# Shaping a minibinder for a Prolixibacter protein

The starting design is an 87-residue helical minibinder that rests mainly its first two helices against the target, a dinitrogenase iron-molybdenum cofactor biosynthesis domain-containing protein from Prolixibacter. All structures and outcomes here are computational predictions, not measurements.

Target sequence: MKESLRFAFAVNQGHAFEKKHFGEAERFLIYEHRDDELSLIDEYQNPFIQSGEEFLHGSPRKGKAIISFLKELGVDVLVAREFGRNLHMVREYFIPVIISATCIGEVTEVLLKHIYWLKEEKRKTVRHYALYQINLGILKMPQRFDKNYQTEEQ

Starting design: MSPELEEIAKFLEARPVNGQTLKGVRSIIDFIKKREERIRKELAEAKARGEDTSEIEEKLKELKENGKVGFEYFSELADKIEKALKQ

The binder's first helix lies across target Phe48 and the target helix spanning Arg61 to Leu73. Its second helix reaches from the target loop around Pro47 to the strand carrying Asp42 and Tyr44. Each design mutates the incumbent, the best binder so far, and its mutations are carried forward only if it ranks higher.

## 1. F11N+E55D

Problem: Binder Phe11 rests against target Phe48, Arg61, Lys62 and Ala65, and binder Glu55 forms a salt bridge with target Lys2. Does predicted binding get worse or better with F11N+E55D?

Solution: Worse, most likely. Asn11 keeps only Phe48 and Ala65, and the shorter Asp55 loses the bridge. Either loss could be responsible.

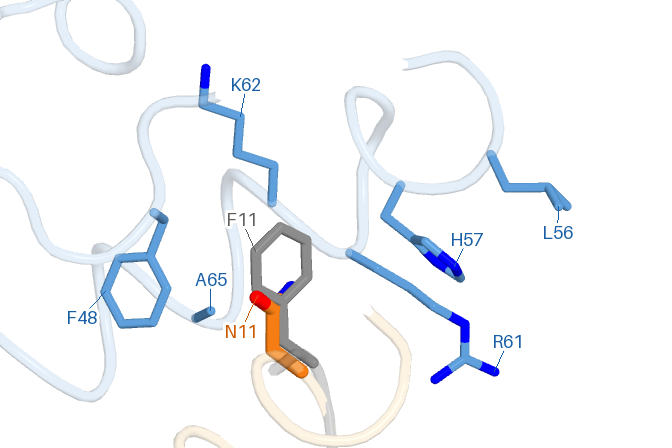
F11N (old side chain gray, new orange) beside target Phe48, Arg61, Lys62 and Ala65 (blue). Here and below, any dashes link polar atoms that lie close in one sampled model; the text follows the consensus of the predictions, so the two can differ.

## 2. F31N+E42M

Problem: Binder Phe31 sits among target Tyr44, Phe69, Glu72 and Leu73, while binder Glu42 pairs with target Arg6. How should F31N+E42M rank against the incumbent?

Solution: Far below it in predicted binding, with no reliable placement on the target. A small polar amide plausibly suits this largely hydrophobic patch poorly, though Met42 also removes a charge.

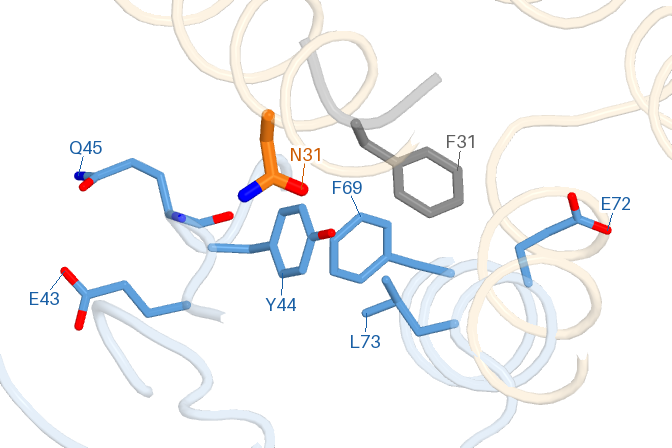
F31N, overlaid on the incumbent's pose, with target Tyr44, Phe69, Glu72 and Leu73.

## 3. L12V+E55Q

Problem: Binder Leu12 touches target Phe48, and binder Glu55 pairs with target Lys2. What is L12V+E55Q likely to do to binding?

Solution: Likely diminish it, by the prediction. Neither new residue holds a steady contact. Valine seems too short to reach Phe48, and neutral glutamine cannot form a salt bridge.

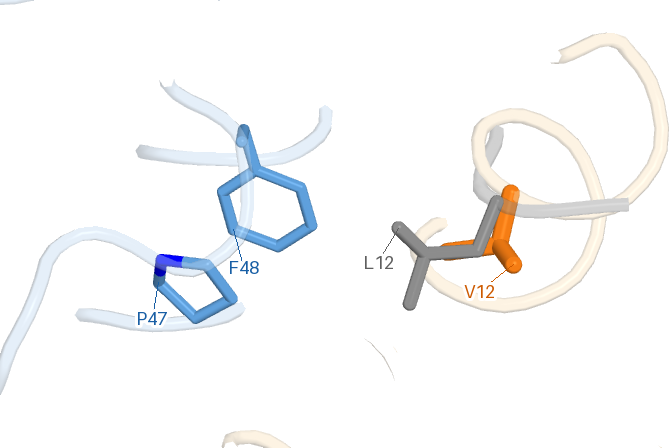
L12V with target Pro47 and Phe48.

## 4. E4S+L12V

Problem: Binder Glu4 touches target Ser68, Lys71 and the like-charged Glu72, forming a salt bridge with Lys71. Binder Leu12 meets target Phe48. Is modelled binding worse or better with E4S+L12V?

Solution: Most likely worse. Ser4 gives up Lys71 and hydrogen-bonds to Glu72, while Val12 again loses Phe48. That repeat casts suspicion on valine without isolating it.

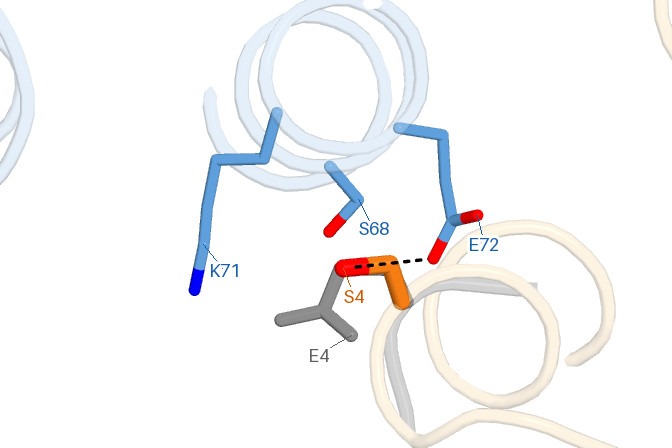
E4S beside target Ser68, Lys71 and Glu72.

## 5. Q20E+K23M

Problem: Binder Gln20 touches target Gln50 and hydrogen-bonds to target Ile49 and Ser51; binder Lys23 has no steady partner. Where should Q20E+K23M rank in predicted binding?

Solution: About level with the incumbent, which stays. Glu20 keeps only Gln50, and Met23 finds no partner, suggesting that those hydrogen bonds add little.

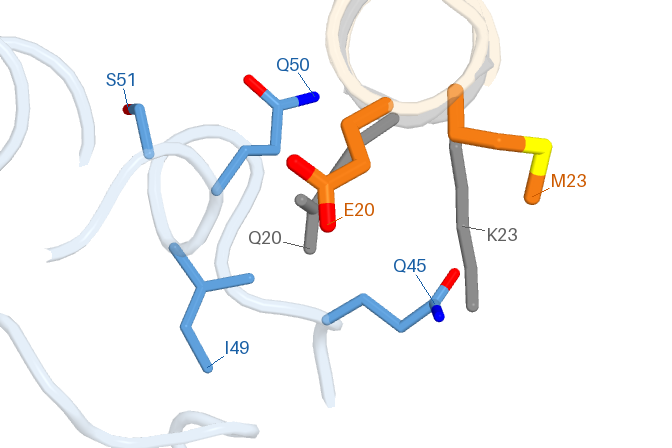
Q20E+K23M with target Gln45, Ile49, Gln50 and Ser51.

## 6. R15K+G24L

Problem: Binder Arg15 hydrogen-bonds to target Gln50, and binder Gly24 grazes target Pro47. What is R15K+G24L expected to do to binding?

Solution: Likely diminish it greatly. No dependable bound structure emerges. Leucine may crowd Pro47 where glycine allows a close approach, although losing arginine could also matter.

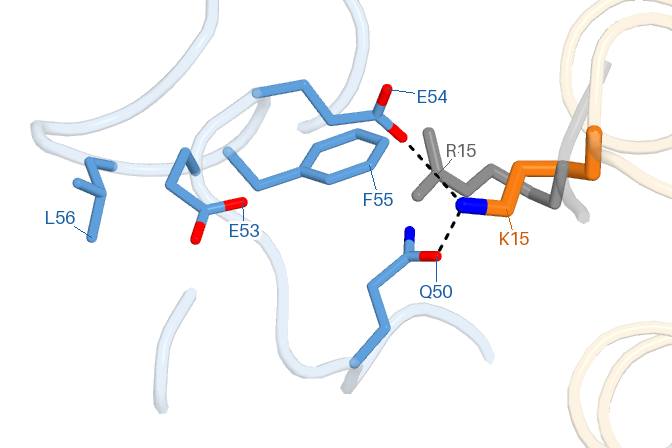
R15K near target Gln50, Glu53 and Glu54.

## 7. K34R+R38V

Problem: Binder Lys34 meets the target's Glu43 backbone and Tyr44; binder Arg38 bonds to the target's Ile41 backbone and Asp42. Does K34R+R38V make predicted binding worse or better?

Solution: Worse, most likely. Binder Arg34 keeps Tyr44 and forms a salt bridge with Asp42, but Val38 only brushes the target. The probable cost is losing the long, charged side chain at 38.

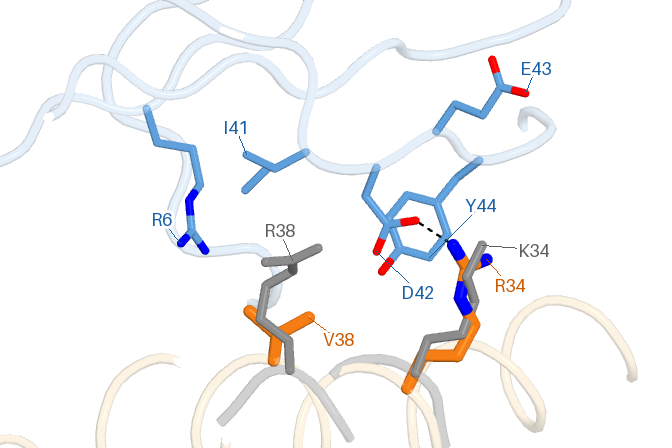
K34R+R38V with target Ile41, Asp42, Glu43 and Tyr44.

## 8. Q20L+R38I

Problem: Binder Gln20 engages target Ile49 through Ser51, and binder Arg38 holds target Ile41 and Asp42. How should Q20L+R38I rank?

Solution: Below the incumbent in predicted binding. Leu20 skims the loop, Ile38 has no lasting contact, and the binder shifts, losing contacts with target Phe48, Glu43 and Arg6. Since design 5 tolerates losing Gln20, position 38 is the likelier cause.

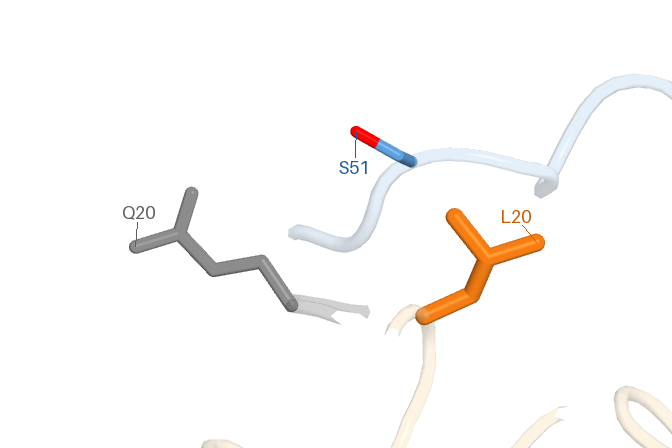
Q20L near target Ser51, with the incumbent overlaid on the new pose.

## 9. E7H+I28W

Problem: Binder Glu7 lies against target Lys64 and Ser68, and binder Ile28 against target Pro47 and Phe69. What is the predicted effect of E7H+I28W on binding?

Solution: A large loss, most likely, and the binder's placement becomes uncertain. Tryptophan may be too bulky for the space beside Pro47 and Phe69, but histidine's share is unknown.

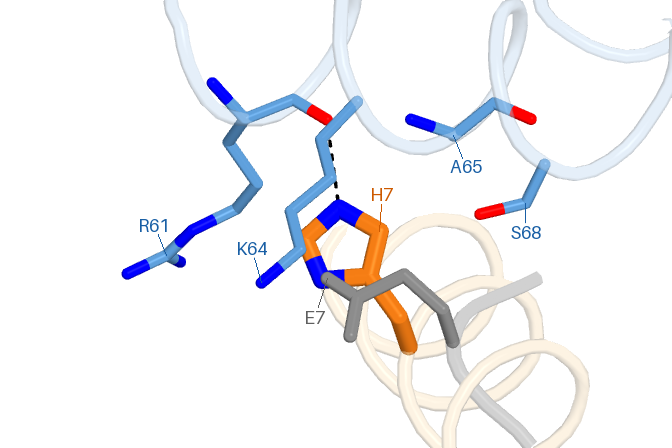
E7H beside target Lys64 and Ser68.

## 10. I8Y+R15I

Problem: Binder Ile8 nestles among target Phe48, Ser68 and Phe69, while binder Arg15 bonds to target Gln50. Is computed binding worse or better with I8Y+R15I?

Solution: Far worse, most likely, with no trustworthy complex to inspect. Tyrosine could overfill the space at 8, and isoleucine cannot replace arginine's side-chain hydrogen bond.

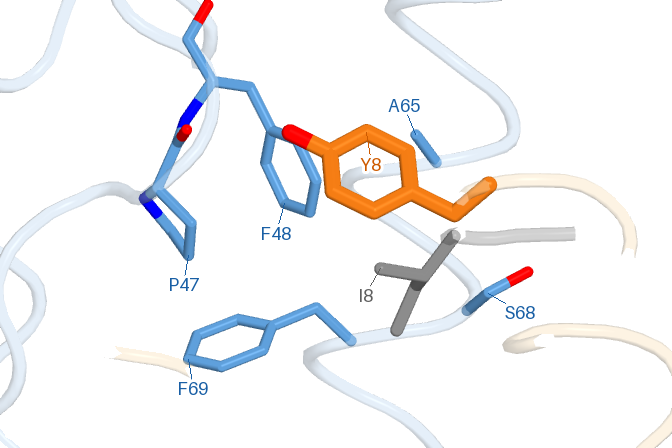
I8Y, overlaid on the incumbent's pose, with target Phe48, Ser68 and Phe69.

## 11. F11A+G24L

Problem: Binder Phe11 covers target Phe48, Arg61, Lys62 and Ala65, and binder Gly24 just reaches target Pro47. Where should F11A+G24L rank in predicted binding?

Solution: Far below the incumbent, without a convincing docked arrangement. Alanine removes a broad packing surface, and both designs containing Leu24 fare badly, consistent with crowding there.

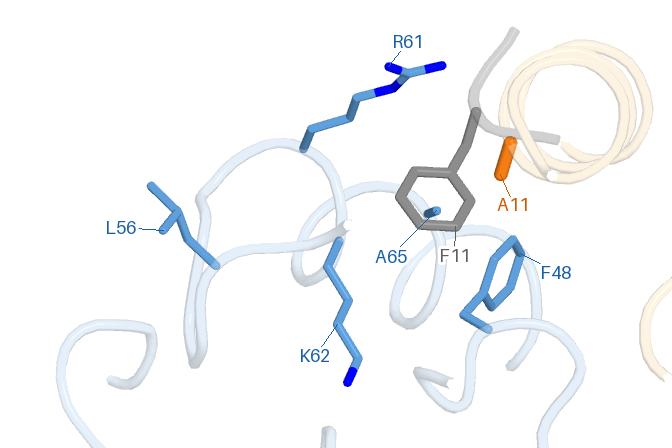
F11A with target Phe48, Arg61, Lys62 and Ala65.

## 12. F11V+I28L

Problem: Binder Phe11 spans target Phe48, Arg61, Lys62 and Ala65; binder Ile28 touches target Pro47 and Phe69. What is F11V+I28L expected to do to binding?

Solution: Likely diminish it. Val11 loses Lys62, and Leu28 loses Phe69. Both remain hydrophobic, so size and shape appear to matter too.

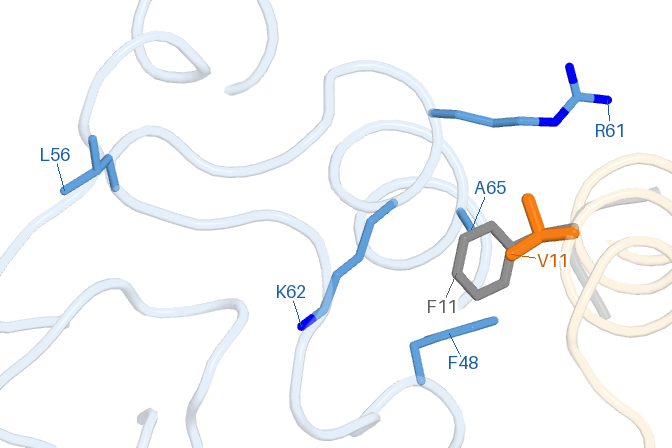
F11V beside target Phe48, Arg61, Lys62 and Ala65.

## 13. E4N+F11Y

Problem: Binder Glu4 pairs with target Lys71 but sits near target Glu72. Binder Phe11 contacts target Phe48, Arg61, Lys62 and Ala65. Does predicted binding get worse or better with E4N+F11Y?

Solution: Better, most likely, and this becomes the incumbent. Asn4 gives up the salt bridge but replaces a like-charge approach to Glu72 with a hydrogen bond. Tyr11 preserves the ring's contacts. Relieving repulsion while keeping aromatic packing may explain the gain, though neither mutation is tested alone.

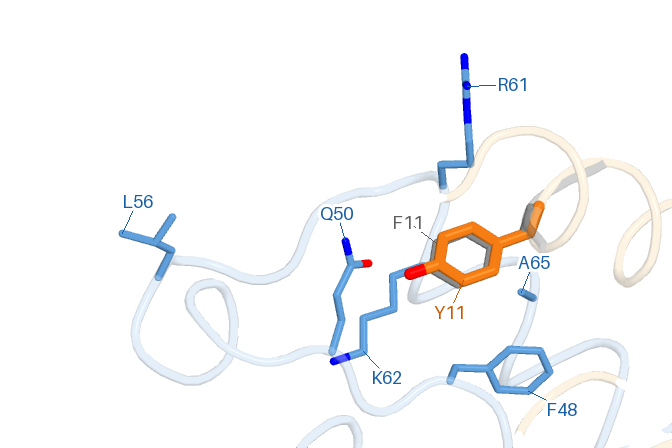
F11Y with target Phe48, Gln50, Arg61, Lys62 and Ala65.

## 14. S27L+I28V

Problem: Binder Ser27 and Ile28 both touch target Pro47, and Ile28 also reaches target Phe69. How should S27L+I28V rank against the incumbent?

Solution: Above it in predicted binding, so both mutations carry forward. Both new residues keep Pro47; Leu27 adds target Gln45, while Val28 loses Phe69. Leucine's wider coverage plausibly outweighs that loss.

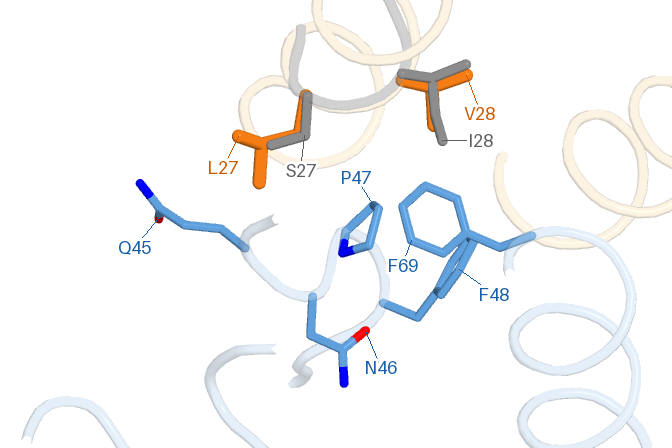
S27L+I28V with target Gln45, Pro47 and Phe69.

## 15. F31M+K34R

Problem: Binder Phe31 lies among target Tyr44, Phe69, Glu72 and Leu73; binder Lys34 meets the target's Glu43 backbone and Tyr44. What is F31M+K34R predicted to do to binding?

Solution: Likely enhance it, making this the incumbent. Flexible, hydrophobic Met31 keeps the ring's partners. Binder Arg34 retains lysine's contacts and adds a salt bridge to target Asp42, while binder Arg35 gains a hydrogen bond to the target's Glu72 backbone. The added bonds may help, although design 7 shows that K34R guarantees no gain.

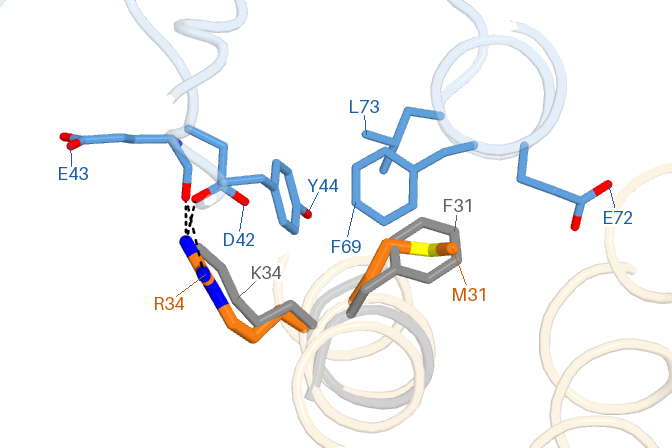
F31M+K34R with target Asp42, Tyr44, Phe69 and Leu73.

## 16. S2R+N4G

Problem: Binder Ser2 and Asn4 both hydrogen-bond to target Glu72, and Asn4 also touches target Ser68. Is modelled binding worse or better with S2R+N4G?

Solution: Most likely neither, so the incumbent stays. Arg2 forms a salt bridge with Glu72, while Gly4 makes only glancing contact. Gain and loss may cancel.

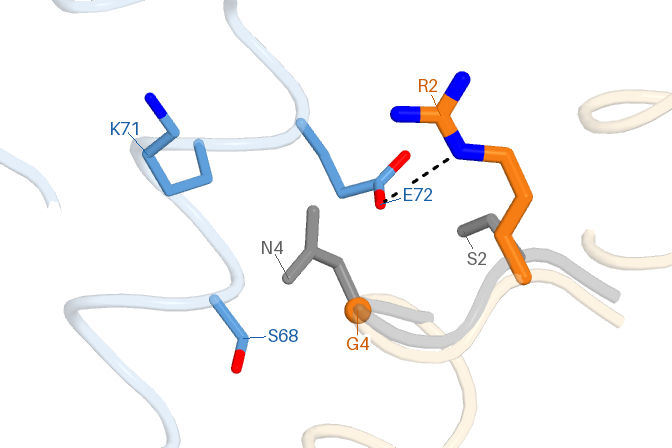
S2R+N4G beside target Ser68, Lys71 and Glu72.

## 17. E7D+G24A

Problem: Binder Glu7 rests on target Lys64 and Ser68, and binder Gly24 grazes target Pro47. Where should E7D+G24A rank in predicted binding?

Solution: About level with the incumbent, which is retained. Asp7 trades its packing for a hydrogen bond to Ser68, and Ala24 settles against Pro47, while some packing on target Gln50 and Ser51 disappears. A methyl group apparently fits at 24.

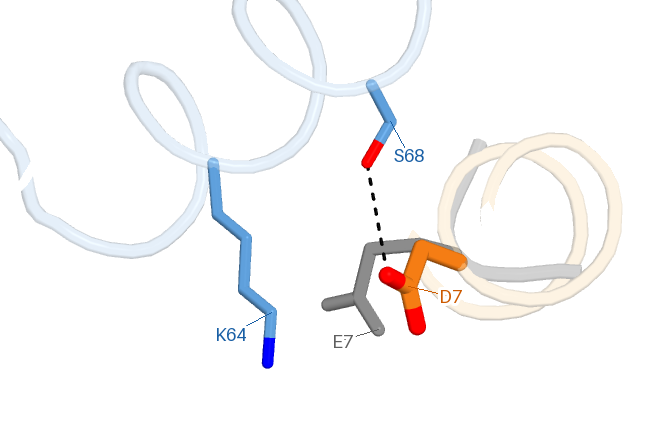
E7D with target Lys64 and Ser68.

## What this target wants from a binder

The overall best is design 15, which carries E4N+F11Y+S27L+I28V+F31M+K34R. Its predicted binding ranks far above the starting design's, and its interface is modelled with confidence.

Final design: MSPNLEEIAKYLEARPVNGQTLKGVRLVIDMIKRREERIRKELAEAKARGEDTSEIEEKLKELKENGKVGFEYFSELADKIEKALKQ

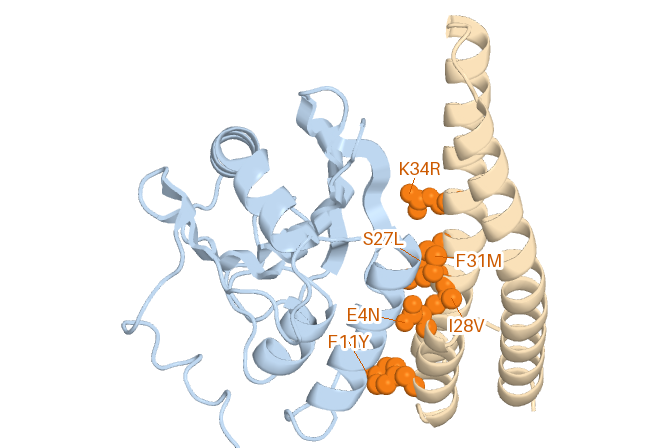
The final complex, with the target pale blue, the binder pale orange and the mutated side chains as orange spheres.

Because the mutations come in pairs, preferences at single positions are inferences. The predictions favor a closely fitted hydrophobic center over target Tyr44, Pro47, Phe48 and Phe69. On the binder, that means isoleucine at 8, an aromatic ring at 11, leucines at 12 and 27, compact valine or isoleucine at 28, and methionine or phenylalanine at 31. Position 24 appears best kept to glycine or alanine.

Around that center, they favor a binder that complements the target's acidic residues: neutral Asn4 and positive Arg35 beside target Glu72, and arginines at 34 and 38 along the strand bearing target Asp42. Binder Arg15 is worth retaining near target Gln50 and Glu53, whereas binder positions 2, 20 and 23 seem more forgiving.

The predictions argue against bulky side chains at binder positions 8, 24 and 28, smaller ones at 11 and 12, a small polar residue at 31, and short hydrophobic replacements at 38.